# Antibody Fv mutants against an (S)-ureidoglycine aminohydrolase cupin domain-containing protein

The target was an (S)-ureidoglycine aminohydrolase cupin domain-containing protein from Pseudomonadota.

Target sequence: MQPIHFKLEGDAQFGEAKPLGKPVGVPIAQARLALNEEVPQADIGFWECTVGSFEREIMQAEYSYFLKGAGRFTPVGGETIEFKAGDSMYFSANTHGVWEVDEPVCKTYVIFKDSAQ

Starting Fv, numbered sequentially along each chain: VH: EVQLVQSGAEVKKPGASVKVSCKASGYTFRRDYIHWVRQAPGQGLEWIGGIRISGGTTKYRQKFQGRVTMTADTSTSTVYMELSSLRSEDTAVYYCARQLVIGSPSFSGFGFDVWGQGTLVTVSS VL: DVQVTQSPSSLSASVGDRVTITCRSSQSNRGGYRFVKISWYLHKPGKAPQLLIYEDVFRYSGVPDRFSGSGSGTDFTLTISSLQPEDFATYYCMQNYLLLQTFGQGTKVEIK

The two are predicted to dock like this:
């Protein structure tokens, strides 16, 4: 089987940047995706997000590795987690919380398709 | 410039099948969801189903399960919807539409921003 | 199956009127927290629908400021602050939930 080669080379591989989630104040973060591939068990790709804060529901389990950026994620009823470039995070299905992006983020993700409720 | 261009009008008899095409241009095809929506005369908009171009995952409204098949050909940037066992109540204008994908691909509910021009399918004896 | 109920089904209004259309999702969480995303469309006969509002509150590119969306929980509202002649049309909400899409029945906005 031929492996899928994810090679992020520049802006042309990204879709349109749009607001997402429920914004919390200003500025309003904009997000876009690149190189998203659906495989039998997962969605895999790259996500960029500008500075801003927003509420977000993460319905499917997700593993992410941060290539660039810095900020925080606060799950409902949980402790704030600070992240920066070089960190990874795992979100279980049905994680709800607030993202606070301090420096523009680029991350690669694996979203597990069978984990949604 | 992003465009969806659909195949032309069709006239079919009850019991036949119809296959409508939707050709995309002006953007990266592989990451989009394409949805199909119809409007019968005097009726509202009705979602039929959608296909995620990367990987070909489909979701159909339960009413159409077993009668509809959606496929994609990434080499031609074209999506197809085939509806079988046609009845007179399937007479409608059929639209394809692009759903924006931002954030999580699994939760993208950003609406249908680009629509095809519509394809009239008439089912009559 | 999820249902989305629009209200009213029709209304008559004059140019300059403030118009409010509501959309209610039947999606009820099983005792847990869940979100519903709504988009709003304008539809005129013989034309494809046009996106007005996505993700509850965001105006699509080129949509005039008089259109605004709001909502919480399962109840969502489209507001036209000052109706213009080109706004007489049928309006639809659409709910998105886990790749499933459900249109409301539509609201016809007619000239009084």
């Amino acid at each position: 089987m031929q492996p899928i080669h994810f090679k992020l080379e520049g802006d042309a591989q990204f879709g349109e940047a749009k607001p997402l989630g429920k914004p919390v104040g200003v500025p309003i973060a904009q997000a876009r995706l690149a190189l998203n591939e659906e495989v039998p068990q997962a969605d895999i790709g790259f996500w960029e997000c500008t500075v801003g804060s927003f509420e977000r529901e993460i319905m499917q389990a997700e593993y992410s590795y941060f290539l660039k950026g810095a900020g925080r994620f606060t799950p409902v009823g949980g402790e704030t987690i600070e992240f920066k470039a070089g960190d990874s995070m795992y979100f279980s299905a049905n994680t709800h919380g607030v993202w606070e992006v301090d420096e523009p983020v680029c991350k690669t993700y694996v979203i597990f398709k069978d984990s949604a409720q | 410039e992003v465009q969806l261009v659909q195949s032309g009008a069709e006239v079919k008899k009850p019991g036949a099948s119809v296959k409508v095409s939707c050709k995309a241009s002006g953007y990266t095809f592989r990451r989009d969801y394409i949805h199909w929506v119809r409007q019968a005369p005097g009726q509202g908009l009705e979602w039929i189903g959608g296909i995620r171009i990367s990987g070909g995952t489909t979701k159909y409204r339960q009413k159409f399960q077993g009668r509809v098949t959606m496929t994609a050909d990434t080499s031609t940037s074209t999506v197809y919807m085939e509806l079988s066992s046609l009845r007179s109540e399937d007479t409608a204008v059929y639209y394809c539409a692009r759903q924006l994908v931002i954030g999580s691909p699994s939760f993208s509910g950003f609406g249908f921003d680009v629509w095809g021009q519509g394809t009239l399918v008439t089912v009559s004896s | 199956d999820v249902q989305v109920t629009q209200s009213p089904s029709s209304l008559s209004a004059s140019v300059g009127d403030r118009v409010t259309i509501t959309c209610r999702s039947s999606q009820s969480n099983r005792g847990g927290y869940r979100f519903v995303k709504i988009s709003w469309y304008l539809h005129k006969p013989g034309k494809a629908p046009q996106l007005l509002i996505y993700e509850d509150v965001f105006r699509y590119s080129g949509v005039p400021d008089r259109f605004s969306g709001s909502g919480s929980g399962t109840d969502f509202t489209l507001t036209i602050s000052s109706l213009q002649p080109e706004d007489f049309a049928t309006y639809y909400c659409m709910q998105n939930y886990l790749l499933l899409q459900t249109f409301g029945q539509g609201t016809k906005v007619e000239i009084k």

All structures and effects on binding were inferred by computation, not measured.

## 1. VH Leu100 and VL Tyr54

Mutating VH leucine 100 to tryptophan and VL tyrosine 54 to asparagine ranked lower than the starting design, the initial reference. Leu100 had packed against target Lys18, while framework Tyr54 grazed target Lys18 and Pro19. The mutant could not be placed reliably, and neither mutation could be blamed individually.

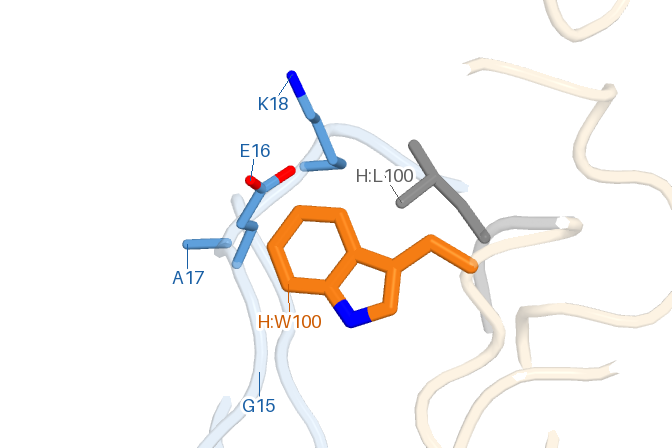
VH leucine 100 to tryptophan, overlaid on the reference pose, with the old side chain gray, the new orange, and target Glu16 and Lys18 blue. Each close-up shows one of several predicted models, with close polar atoms joined by dashes; the text counts only contacts that most of the models share.

## 2. VL Tyr54

VL tyrosine 54 to leucine came out behind in the prediction. No dependable binding geometry emerged. Although tyrosine had only brushed target Lys18 and Pro19, its ring or hydroxyl may have supplied something leucine could not.

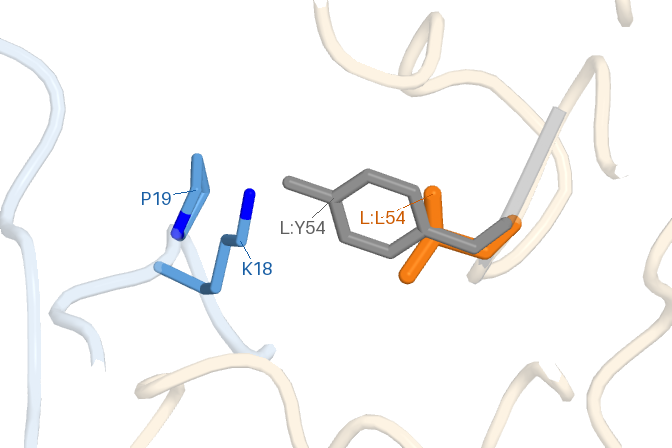
VL tyrosine 54 to leucine, overlaid on the reference pose beside target Lys18 and Pro19.

## 3. VL Tyr97

VL tyrosine 97 to arginine was predicted to be tolerated, ranking about level with the reference, and was not retained. Both side chains made only marginal contact with target Met59, suggesting that this CDR-L3 position contributed little.

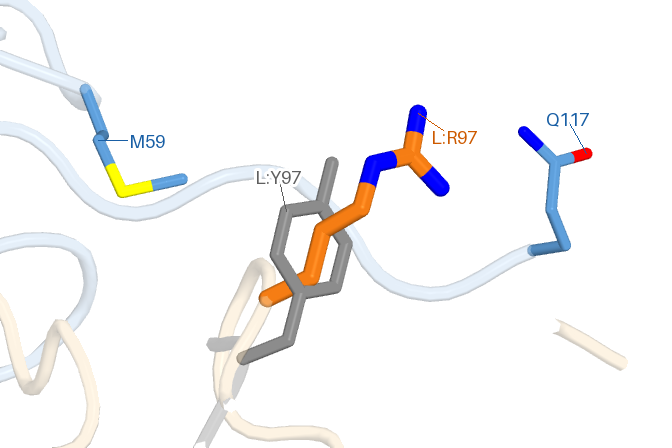
VL tyrosine 97 to arginine, with target Met59 and Gln117.

## 4. VL Arg34 and Glu55

With VL arginine 34 to lysine and VL glutamate 55 to lysine, the modelled interface deteriorated. Arg34 had skimmed target Glu57, whereas Glu55 lay against target Leu20 and hydrogen-bonded to the Gly21 backbone. The charge reversal was the likelier cause, but it was not isolated and the mutant's pose was uncertain.

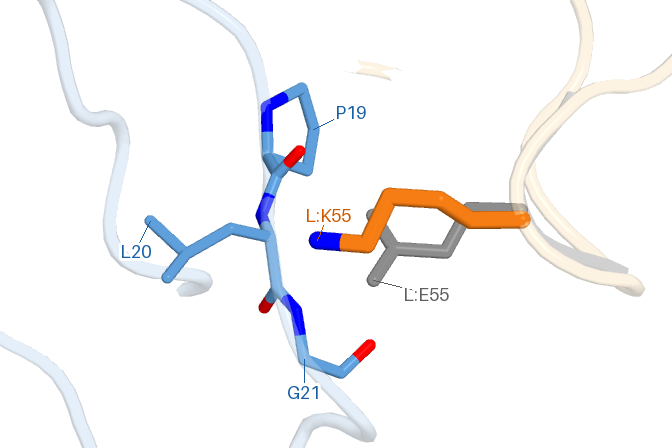
VL glutamate 55 to lysine, overlaid on the reference pose beside target Leu20 and Gly21.

## 5. VH Phe107

VH phenylalanine 107 to aspartate was predicted to be damaging. The CDR-H3 ring had rested on target Met59, and the mutant lacked a reliable pose. A small, charged side chain was probably a poor partner for methionine's nonpolar surface.

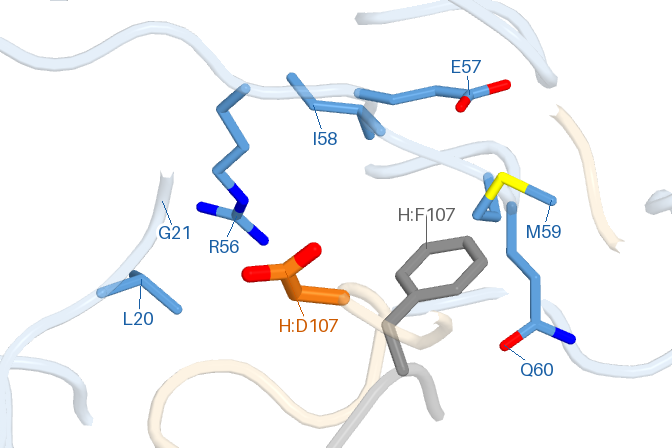
VH phenylalanine 107 to aspartate, with target Arg56 through Gln60.

## 6. VH Gly55

The VH glycine 55 to glutamate mutant ranked lower. In CDR-H2, glycine had just reached target Glu38. An added carboxylate may have been repelled by this acidic patch or strained the loop, although no trustworthy pose was available to tell.

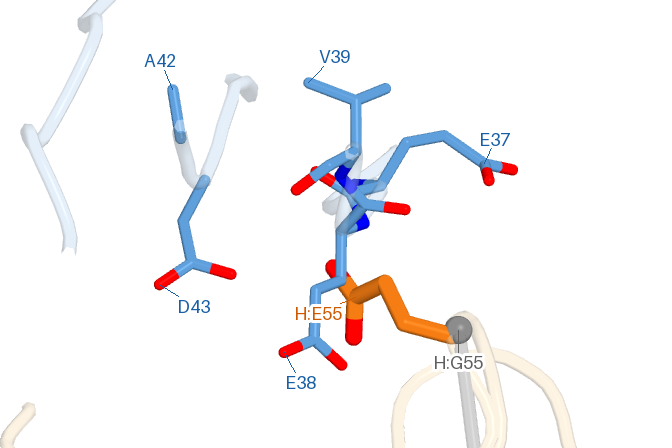
VH glycine 55 to glutamate, overlaid on the reference pose beside target Glu37, Glu38 and Asp43.

## 7. VL Phe58

VL phenylalanine 58 to isoleucine ranked higher and became the reference. Phenylalanine had contacted target Pro19 and Pro23; isoleucine lay along Pro19, Leu20 and Gly21, perhaps fitting this loop more closely. Elsewhere, VH Arg52 gained a salt bridge to target Glu38 and VL Val57 met target Lys22, while VH Arg30 lost its bridge to target Glu37.

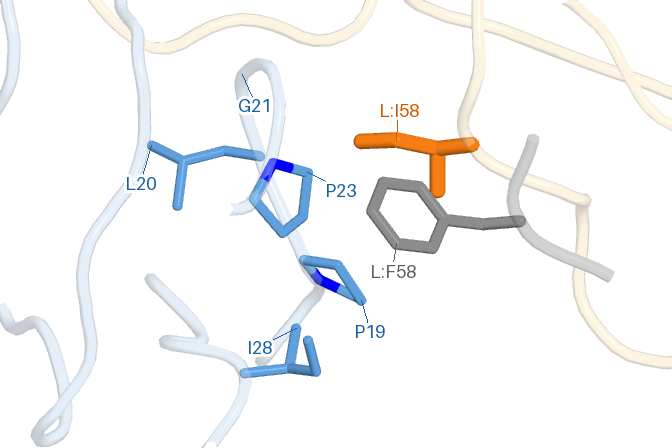
VL phenylalanine 58 to isoleucine, with target Pro19, Leu20, Gly21 and Pro23.

## 8. VH Phe107

VH phenylalanine 107 to alanine came out far behind in the prediction. The mutant could not be positioned with confidence. Phe107 had no persistent target contact in this reference, so contacts did not explain the loss. Taken with the aspartate mutant, the result suggested that the ring helped shape CDR-H3.

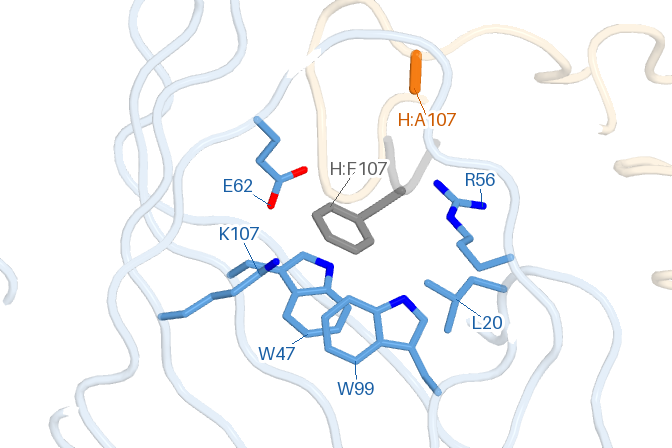
VH phenylalanine 107 to alanine, overlaid on the reference pose with target Leu20, Trp47 and Arg56.

## 9. VH Arg30 and VL Val36

Combining VH arginine 30 to valine with VL valine 36 to histidine was predicted to be damaging. Arg30 had lightly touched target Gln13, Phe14 and Gly15, and Val36 had no consistent target partner. These sparse contacts and the mutant's uncertain placement left the cause unresolved.

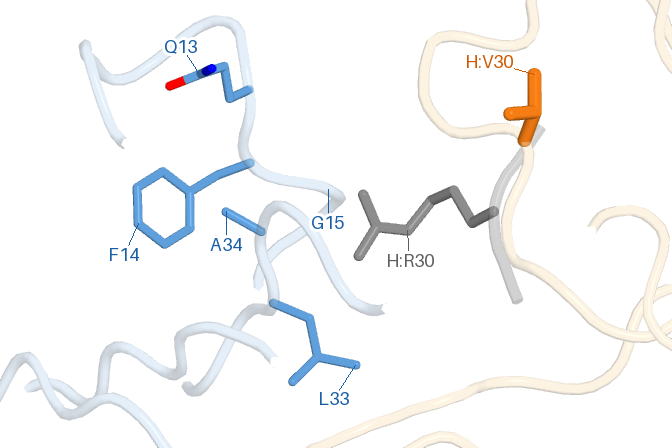
VH arginine 30 to valine, with target Gln13, Phe14 and Gly15.

## 10. VH Arg30 and VL Leu98

VH arginine 30 to lysine with VL leucine 98 to arginine ranked far higher, and both were carried forward. Arg30 had grazed target Gln13 through Gly15, and Leu98 target Met59; neither replacement held a steady contact.

The pose shifted, adding hydrogen bonds from VH Ser54 and the VH Gly55 backbone to target Glu38, and from VH Ser104 to the target Met59 backbone. Some packing was lost, including VL Glu55 against target Leu20. The benefit appeared indirect and could not be assigned to either mutation.

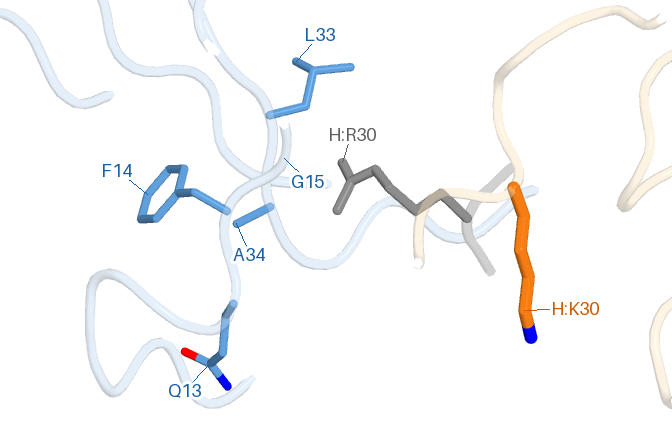
VH arginine 30 to lysine, with target Gln13, Phe14 and Gly15.

## 11. VL Tyr60

On mutation of VL tyrosine 60 to aspartate, the modelled interface improved, giving a new reference. A glancing contact with target Lys18 became a salt bridge, so charge complementarity plausibly explained the gain. VH Arg31 also acquired a hydrogen bond to target Asn36.

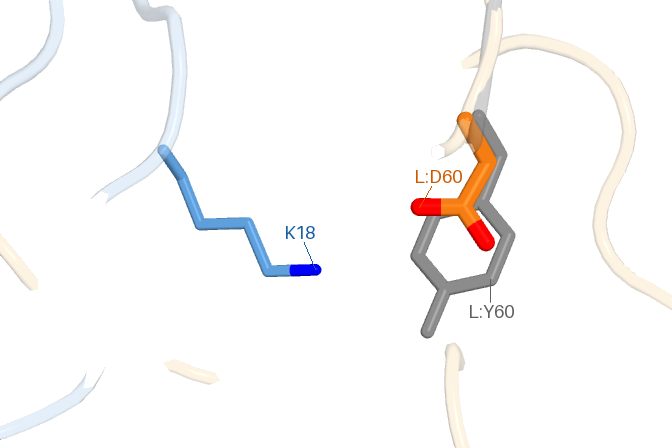
VL tyrosine 60 to aspartate, with target Lys18.

## 12. VH Pro105

VH proline 105 to asparagine was predicted to be severely damaging. Proline had packed against target Ile111, whereas asparagine only skimmed Arg56, Gln60 and Ile111. Hydrogen bonds from VH Arg31 to target Asn36 and VH Ser54 to target Glu38 also disappeared. Proline probably supplied both nonpolar surface and loop rigidity.

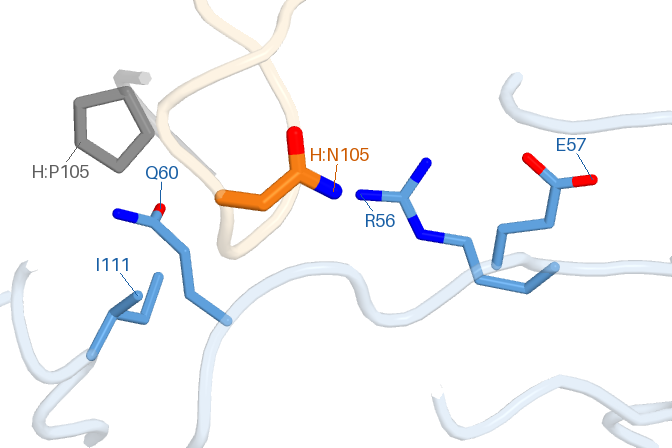
VH proline 105 to asparagine, with the old binder overlaid on the new pose beside target Arg56, Gln60 and Ile111.

## 13. VH Ser54

VH serine 54 to histidine came out behind in the prediction. Serine had hydrogen-bonded to target Glu38; histidine scarcely engaged Glu37 or Glu38. The neighbouring VH Gly55 backbone also lost its bond to Glu38, suggesting that the larger ring prevented a close approach.

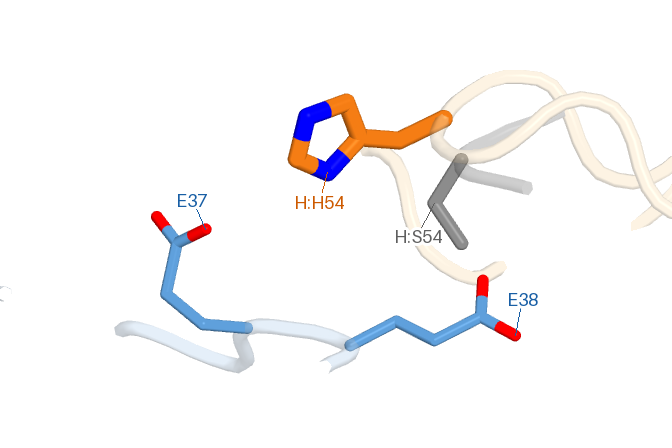
VH serine 54 to histidine, with target Glu37 and Glu38.

## 14. VL Ile58

The VL isoleucine 58 to tryptophan mutant ranked far lower. Tryptophan kept contact with target Pro19 and Pro23, exchanged Leu20 for Ile28, and hydrogen-bonded to the Gly21 backbone. However, VH Ser54 lost its bond to target Glu38, and VH Ile102 its packing against target Leu33. Accommodating the bulky ring may have disturbed these distant contacts.

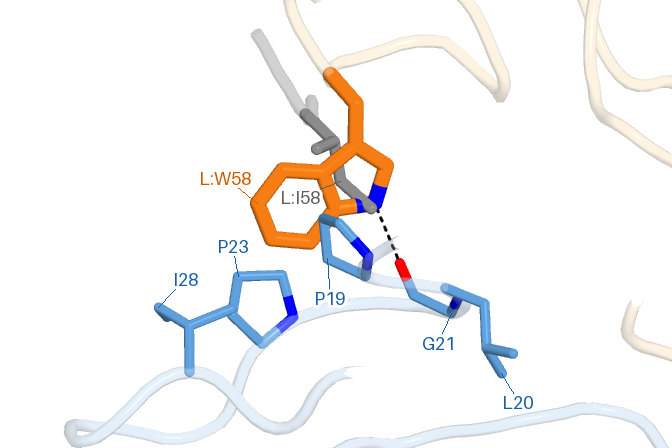
VL isoleucine 58 to tryptophan, with target Pro19, Gly21, Pro23 and Ile28.

## 15. VH Arg52

With VH arginine 52 to proline, the modelled interface deteriorated sharply. Arginine had formed salt bridges with target Glu38 and Asp43, despite lying near target Lys113. Proline held no lasting contact, and the pose shifted. Losing the positive charge probably mattered, and proline may also have distorted CDR-H2.

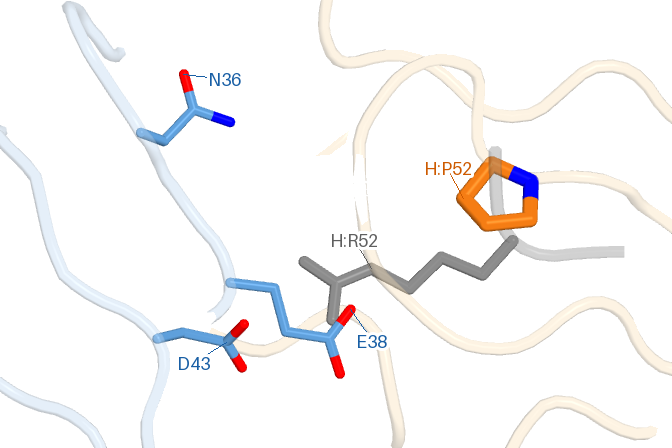
VH arginine 52 to proline, with target Asn36, Glu38 and Asp43.

## 16. VH Pro105 and Ser106

Together, VH proline 105 to tryptophan and VH serine 106 to tyrosine came out far behind in the prediction. Position 105 traded packing against target Ile111 for a hydrogen bond to target Asp43. Tyr106 still touched target Gln60 but lacked serine's hydrogen bonds, and VH Ser54 and Gly55 lost theirs to target Glu38. Crowding was plausible, though the mutations were not separated.

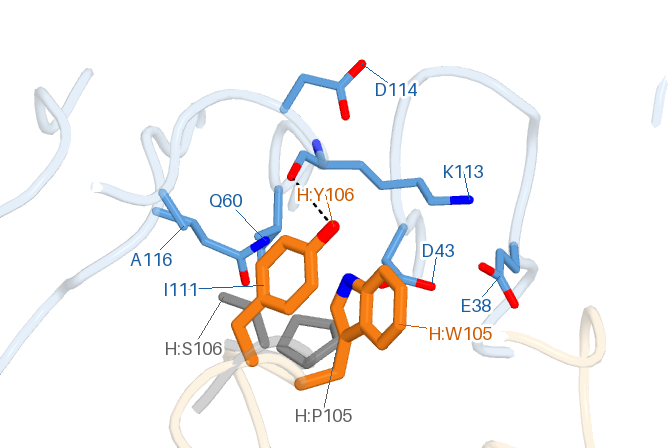
VH proline 105 to tryptophan and serine 106 to tyrosine, with target Asp43, Gln60 and Ile111.

## The preferred design and the target's requirements

Mutant 11 was the best overall and ranked far higher than the start. It carried VH arginine 30 to lysine, along with VL phenylalanine 58 to isoleucine, tyrosine 60 to aspartate and leucine 98 to arginine. Its interface was predicted with confidence.

Final sequence: VH: EVQLVQSGAEVKKPGASVKVSCKASGYTFKRDYIHWVRQAPGQGLEWIGGIRISGGTTKYRQKFQGRVTMTADTSTSTVYMELSSLRSEDTAVYYCARQLVIGSPSFSGFGFDVWGQGTLVTVSS VL: DVQVTQSPSSLSASVGDRVTITCRSSQSNRGGYRFVKISWYLHKPGKAPQLLIYEDVIRDSGVPDRFSGSGSGTDFTLTISSLQPEDFATYYCMQNYRLLQTFGQGTKVEIK

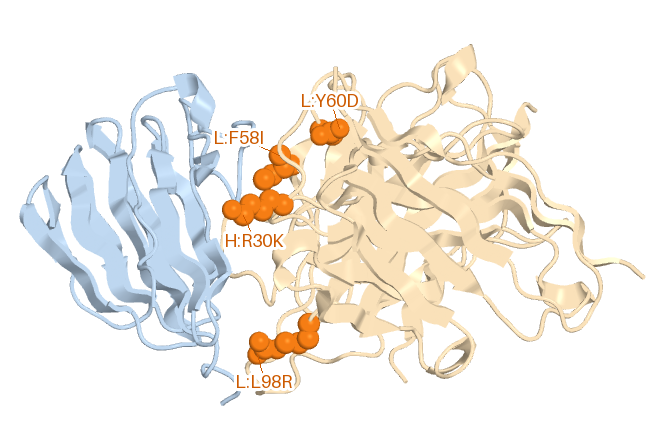
The final complex, with the target pale blue, the binder pale orange and side chains differing from the start as orange spheres.

The predictions favored positive and small residues opposite the target's acidic patch. In the final model, VH Lys30 paired with target Glu37 and VH Arg52 with target Glu38 and Asp43, while VH Ser54 and Gly55 hydrogen-bonded to Glu38. Target Lys18 suited acidic partners, VL Asp60 and VH Asp113, with nonpolar packing from VH Leu100, Ile102 and Phe110.

In CDR-H3, the favored arrangement placed VH Pro105 against target Ile111, aromatic VH Phe107 against target Met59, and small, hydrogen-bonding VH Ser104 and Ser106 at target Gln60. The target loop from Pro19 to Pro23 preferred isoleucine to the aromatics tried at VL 58, with VL Tyr54 and Glu55 bonding to its backbone.

The predictions argued against enlarging VH Ser54, putting an acid at VH 55, or replacing VH Arg52, Pro105, Phe107 or VL Tyr54. They also disfavored bulky substitutions that gained a local contact while loosening others across the interface.